The target is the PD(D/E)XK endonuclease domain-containing protein, from a marine sediment metagenome.

Target sequence: MKMHSVTKGKRSELYVMAILLENGFKVFQTLADTEGIDCIVQGQGNKFYPIQIKSRAEFTKGDVVDVYDFTSDMFIIIYDVLTKKYWIIPSNDYQRLSKQEILKNGTPRYRLTWKKNRHELEKYEGEKGIEVFKSRVCPTTP

Starting binder, a 76-residue minibinder: EKPSDFTVDEIADALFVALVAFMDLVAAGKPNPTKEEARAAVEKVQKENGIKSKFSLELFRKAHKKSKPGVIVYEN

Every structure and every verdict below is computed: a model judges each interface, and no laboratory assay has tested any of them.

The first variant is L15Q/I72L, made on the starting design. L15 sits on the binder's first helix, against the target's L14, M17, A18 and L21, an entirely nonpolar patch. I72 is in the binder's strand, where its backbone hydrogen-bonds with the backbone of the target's Q29 and its side chain lies against the target's L31. The pair is predicted to be strongly deleterious, so the starting design remains the best so far. The model finds no trustworthy placement for this variant, so its new contacts can't be read. Glutamine's polar side chain is probably a poor match for the greasy patch, though I72L may share the blame.

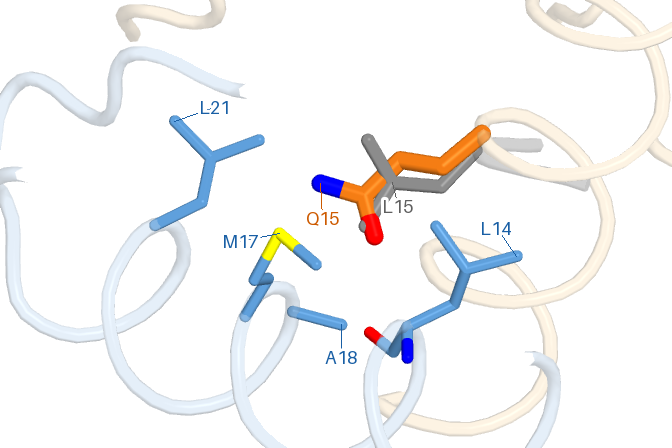
Close-up of L15Q, with the old side chain in gray, the new one in orange and the target's L14, M17, A18 and L21 in blue. The close-ups each come from a single predicted structure, whose polar contacts are dashed; some don't hold up in repeat predictions, and the text doesn't count them.

The next variant, again on the starting design, is A63V. This alanine is on the binder's third helix and has no steady contact with the target. The predicted effect is negative, and the substitution is dropped. V63 doesn't reach the target either. Elsewhere, the binder's Y74 gains contact with the target's V27 and its E75 forms a salt bridge with the target's K26, while I11 loses its contact with the target's L21. These mixed shifts don't explain the result.

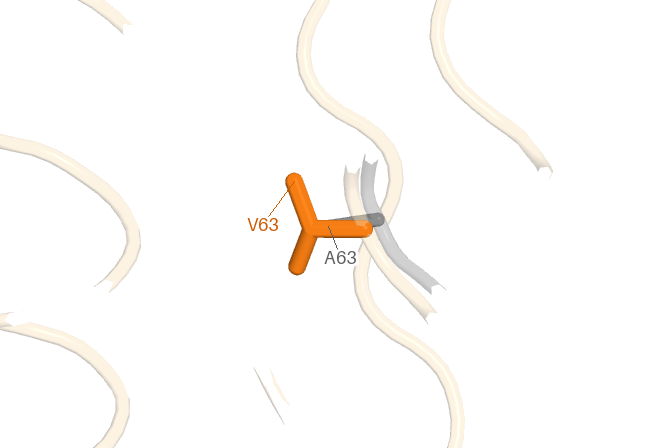
Close-up of A63V on the binder's third helix, with no target residue close enough to be drawn.

L15I/G70S returns to the first helix and adds a change in the loop just before the strand. In the starting design, L15 covers the target's L14, M17, A18 and L21, while G70 pairs backbone to backbone with the target's L31. This combination is predicted to be harmful, and the starting design stands. I15 keeps M17, A18 and L21 but loses L14, and S70 keeps its backbone hydrogen bond. E75 gains a salt bridge with the target's K26, and F16 loses contact with the target's R11. Isoleucine is as greasy as leucine but shaped differently, so it may fill this patch less well; the serine's part can't be separated out.

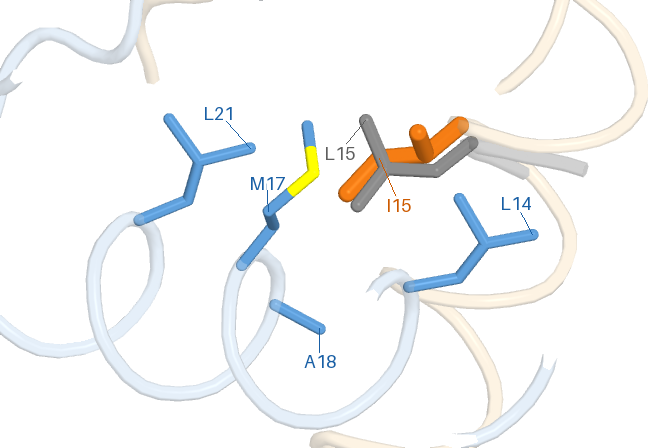
Close-up of L15I beside the target's L14, M17, A18 and L21.

F22L/A27K changes the far end of the first helix. F22 rests against the target's L31, and A27 against the target's M3. For this pair, too, the predicted effect is negative, and neither substitution is kept. L22 has no steady contact with the target, and K27 only grazes M3. Leucine is smaller than phenylalanine, which may be why L31 is left uncovered, but the variant doesn't show which substitution matters more.

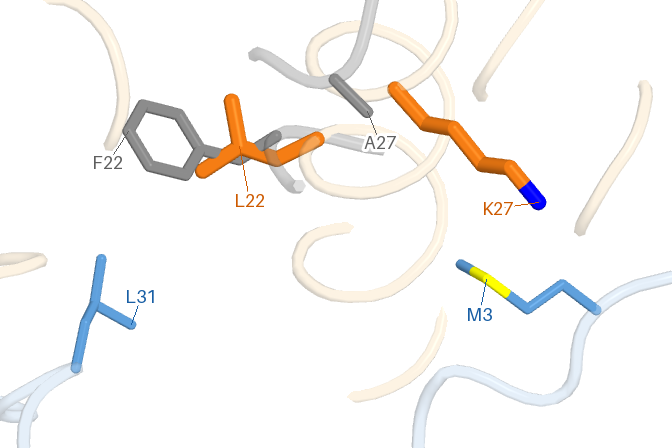
Close-up of F22L and A27K, with the target's M3 and L31.

D9E/L15Y is also built on the starting design. D9, near the beginning of the first helix, makes only slight contact with the target's Y15, while L15 holds its place over L14, M17, A18 and L21. The model expects a large loss here, and the variant is set aside. No reliable pose comes out of it, so the new contacts are unknown. D9E keeps the charge and adds only a little length, whereas tyrosine is much bulkier than leucine and may not fit the patch. That makes L15Y the likelier problem, though not a proven one.

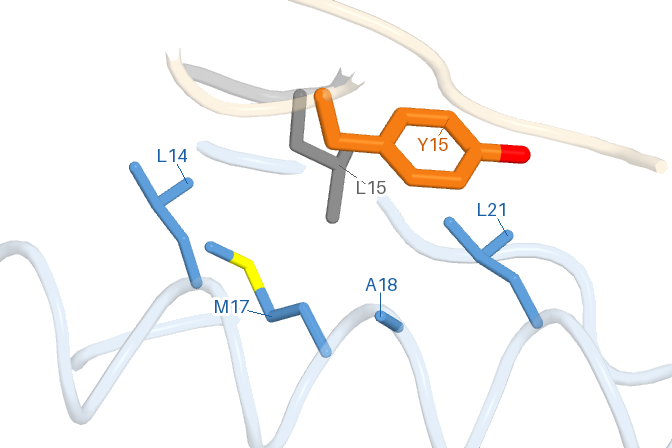
Close-up of L15Y, with the target's L14, M17, A18 and L21.

F16I tests the neighboring position by itself. F16 lies against the target's V6, R11 and L14. The substitution is predicted to be neutral, so it isn't carried forward. I16 keeps its contact with L14 but gives up V6 and R11. A greasy side chain over L14 may be most of what this position needs, with the aromatic ring adding little.

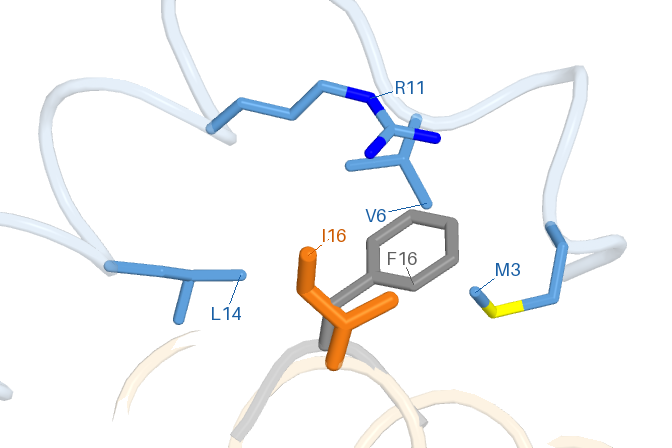
Close-up of F16I, with the target's M3, V6, R11 and L14.

P3Y changes the loop ahead of the first helix. In the starting design, P3 has no steady contact with the target. This substitution is predicted to be strongly beneficial, and it becomes part of the best design so far. Y3 now lies against the target's L21. Elsewhere, L19 picks up contact with the target's K10, and E75 forms a salt bridge with the target's K26. Since P3Y is the only change, the predicted gain belongs to it. A likely reason is that the large aromatic ring covers nonpolar surface on L21 that proline left open.

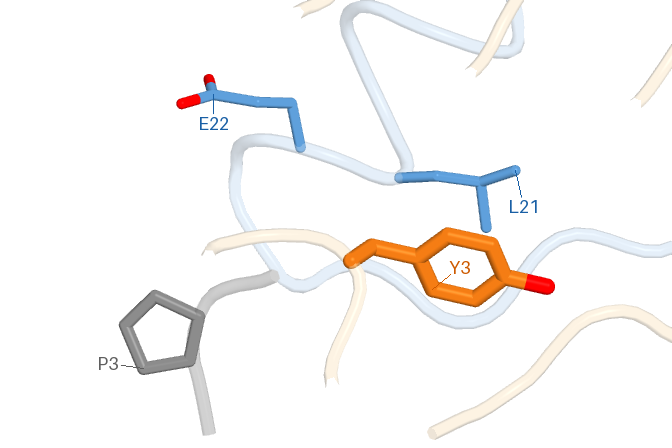
Close-up of P3Y, with the old binder laid onto the new pose and the target's L21 and E22 shown.

R61Y, now made on the design carrying Y3, is on the third helix, where R61 has no steady contact with the target. The swap is predicted to be harmless but no help, so R61 stays. Y61 doesn't reach the target either, which fits the absence of any clear effect.

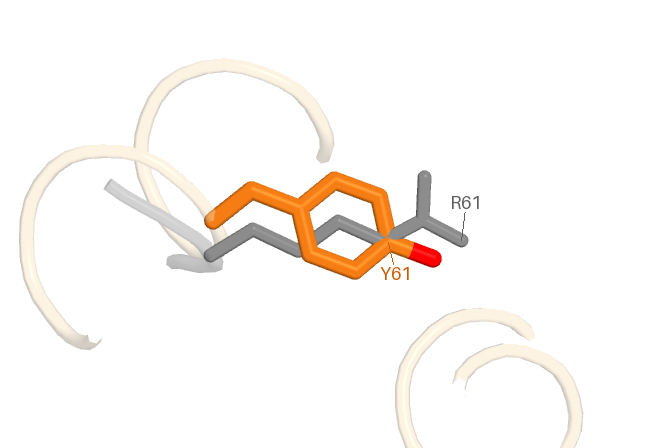
Close-up of R61Y on the binder's third helix, with no target residue close enough to be drawn.

Y74M/E75K alters the end of the binder's strand and the loop that follows. Y74 lies against the target's M17, L21 and Q29, pairs backbone to backbone with V27, and also hydrogen-bonds to Q29. E75 rests against the target's K26 and forms a salt bridge with it. Together, the two substitutions are predicted to be severely harmful, and the best design so far is unchanged. The model can't place this variant with confidence. One plausible reason is charge: K75 would put a positive side chain where a negative one had faced the positive K26. Losing the tyrosine may matter as well.

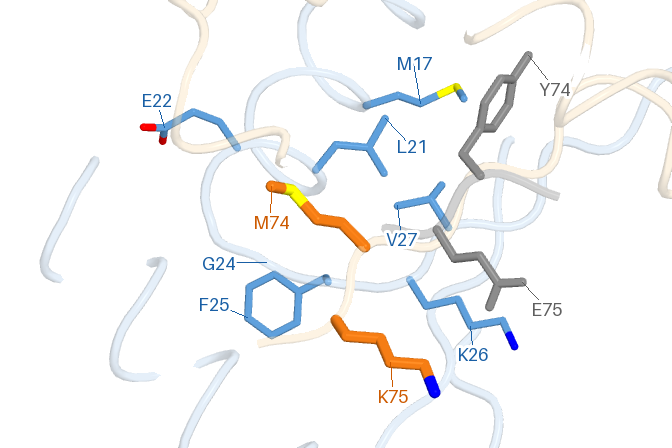
Close-up of Y74M and E75K, laid onto the earlier design's pose, with the target's M17, L21, E22, G24, F25, K26 and V27.

I11H/K44E pairs a contact position with a distant one. I11, on the first helix, sits against the target's A18, L21 and E22; K44, on the second helix, has no steady contact with the target. The predicted effect is strongly negative, and both substitutions are discarded. Again there is no dependable pose to read. Histidine is more polar than isoleucine and probably suits the nonpolar A18 and L21 less well, although K44E can't be cleared.

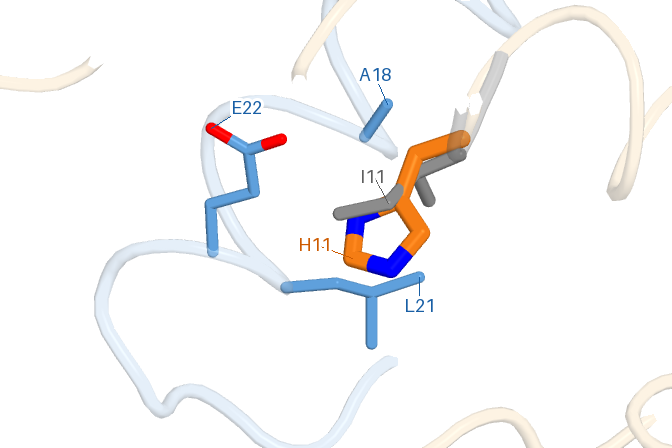
Close-up of I11H, with the target's A18, L21 and E22.

M23Q/Q46E is the next variant. M23, toward the end of the first helix, touches the target's V6, while Q46, on the second helix, has no steady contact with the target. The combination is predicted to be beneficial, and both substitutions join Y3 in the best design so far. The contacts don't show why: Q23 only brushes V6, and E46 remains away from the target. The gain belongs to the pair, since neither substitution is tested alone.

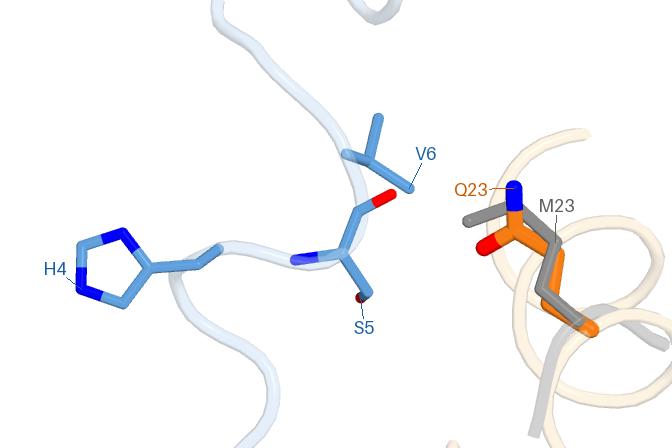
Close-up of M23Q, with the target's H4, S5 and V6.

D9S/K44M builds on that design. D9 now forms a salt bridge with the target's K84, and K44 still has no steady contact with the target. No clear change is predicted, so D9 and K44 stay. S9 gives up the salt bridge and makes only slight contact with the target's Y15, while M44 doesn't reach the target. The bridge to K84 may contribute little to the predicted binding, unless K44M makes up for its loss.

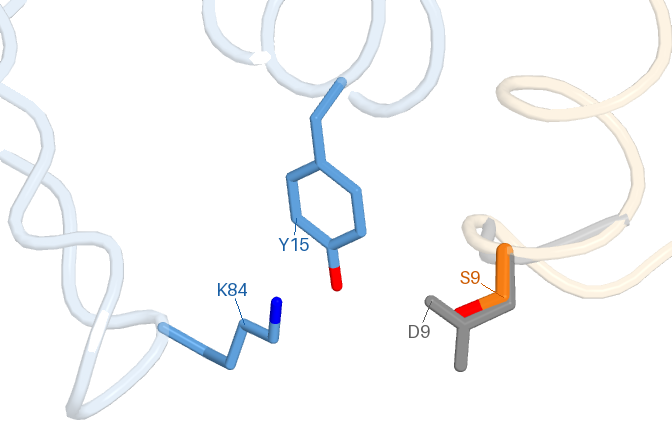
Close-up of D9S, with the target's Y15 and K84.

L19E/H64F comes next. L19, on the first helix, lies against the target's K10 and L14; H64, on the third helix, has no steady contact with the target. The model rates this pair as helpful, and E19 and F64 are carried forward. E19 forms a salt bridge with K10, hydrogen-bonds to the target's Q29 and also touches L31. In exchange, F16 loses contact with the target's R11, and Y74 rests less closely against M17 and Q29. Placing a negative charge beside the positive K10 is a plausible source of the gain, but F64 may contribute in a way the contacts don't show.

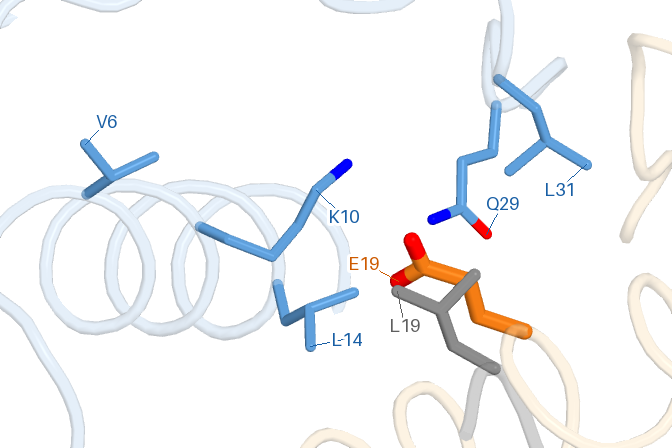
Close-up of L19E, with the target's V6, K10, L14, Q29 and L31.

E75I/N76D changes the last two residues of the binder. E75 has its salt bridge with the target's K26. The side chain of N76 hydrogen-bonds to the backbone of the target's L21, G24 and F25, and also rests against G24. Changing both is predicted to be highly deleterious, so the best design so far keeps E75 and N76. I75 turns up against the target's F28, and D76 has no steady contact. E19 also loses its salt bridge with K10 and its contact with L31, while F16 regains R11. The likely cost is the loss of polar and charged partners, which one new greasy contact doesn't replace.

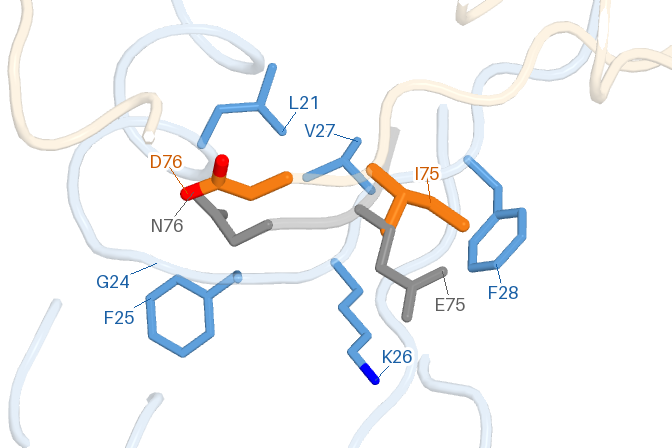
Close-up of E75I and N76D, with the target's L21, G24, F25, K26, V27 and F28.

I11F/Y74N puts changes on both the first helix and the strand. I11 covers the target's A18, L21 and E22. Y74 lies against L21, pairs backbone to backbone with V27 and hydrogen-bonds to Q29. The outcome is a large predicted loss, and neither substitution is kept. The pose is too uncertain to read. Phenylalanine may be too bulky for the space isoleucine fills, and asparagine is too small to cover L21 as tyrosine does; the variant can't say which matters more.

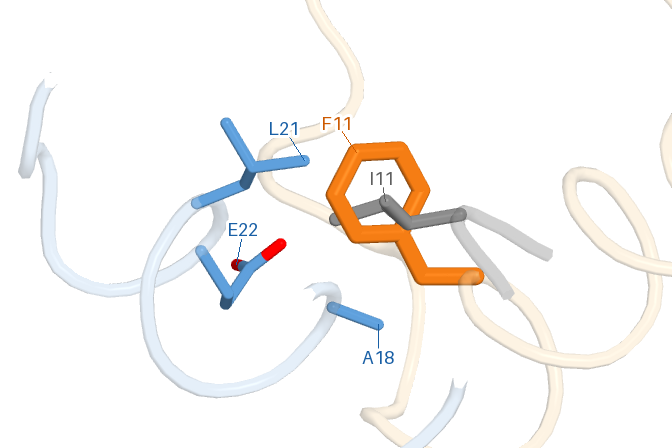
Close-up of I11F, with the target's A18, L21 and E22.

L15E is a single substitution in the nonpolar patch formed by the target's L14, M17, A18 and L21. It is predicted to be strongly harmful, and L15 remains. E15 still touches M17, A18 and L21 but loses L14. Elsewhere, V8 loses the target's E22 and D9 its bridge to K84, while F16 and V20 gain contact with H4, and F22 with L31. Those gains don't rescue the variant, probably because a charged side chain is costly to bury among greasy ones.

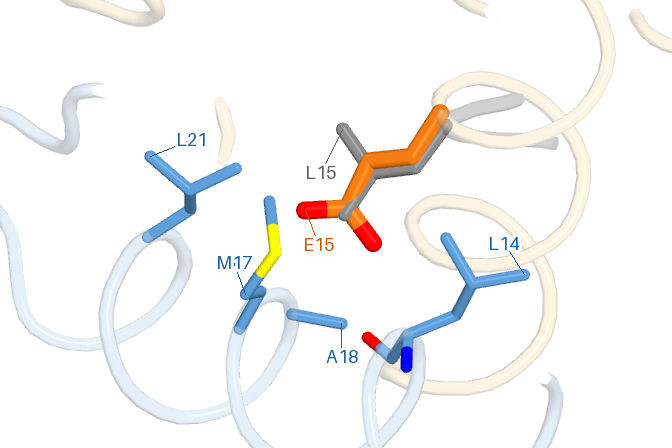
Close-up of L15E, with the target's L14, M17, A18 and L21.

E19L/I72S restores the original leucine at position 19 and changes the strand. E19 has its salt bridge with the target's K10, its hydrogen bond to Q29 and its contact with L31; I72 pairs with Q29 through its backbone and covers L31 with its side chain. Together, the substitutions have a strongly negative predicted effect, and both are rejected. L19 touches V6 and K10, while S72 keeps only the backbone pairing. F16 regains R11, V20 reaches V6 and Y74 returns to M17. The likely cost is the lost charge pairing with K10 together with the lost greasy cover over L31, in proportions this variant can't settle.

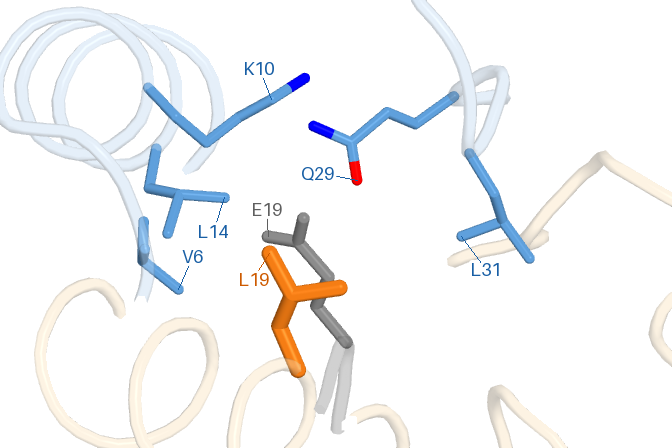
Close-up of E19L, with the target's V6, K10, L14, Q29 and L31.

The best design overall therefore carries P3Y, L19E, M23Q, Q46E and H64F, and is predicted to be far better than the starting binder.

Final design: EKYSDFTVDEIADALFVAEVAFQDLVAAGKPNPTKEEARAAVEKVEKENGIKSKFSLELFRKAFKKSKPGVIVYEN

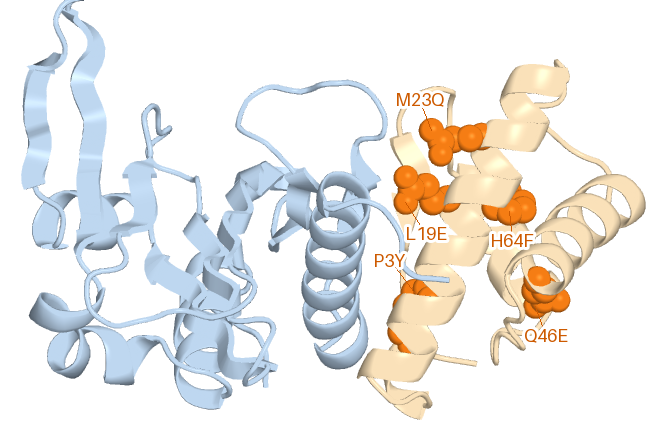
The whole final complex, with the target in pale blue, the binder in pale orange and the side chains that differ from the start shown as orange spheres.

What the predictions favor for this target is a greasy helix face, a paired strand and a few well-placed polar contacts. The center is the binder's L15, over the target's L14, M17, A18 and L21. Polar, charged, bulkier and reshaped replacements all do worse there, although only glutamate is tested alone. I11 beside it also seems to need its compact, greasy side chain, though both of its replacements came with other changes. F16 is more forgiving, since isoleucine does about as well. Y3 adds an aromatic ring against L21, and its predicted benefit is the most clearly isolated.

Along the strand, backbone hydrogen bonds link G70, I72 and Y74 to the target's L31, Q29 and V27. I72 should stay greasy to cover L31, and Y74 appears to need both its ring and its ability to hydrogen-bond, with the caution that every test of these two involved a second substitution. Near the target's positive residues, negative side chains look best: E75 facing K26, and E19 facing K10. N76 is worth keeping for its side-chain hydrogen bonds to the target's backbone, though it was changed only alongside E75. The D9 bridge to K84 seems less important.

The main things to avoid are charge or polarity in the patch around L15, a positive side chain facing K26, and the loss of greasy cover over L31. Positions away from the target also deserve care: R61Y is predicted to be harmless, but A63V is predicted to be harmful without touching the target at all.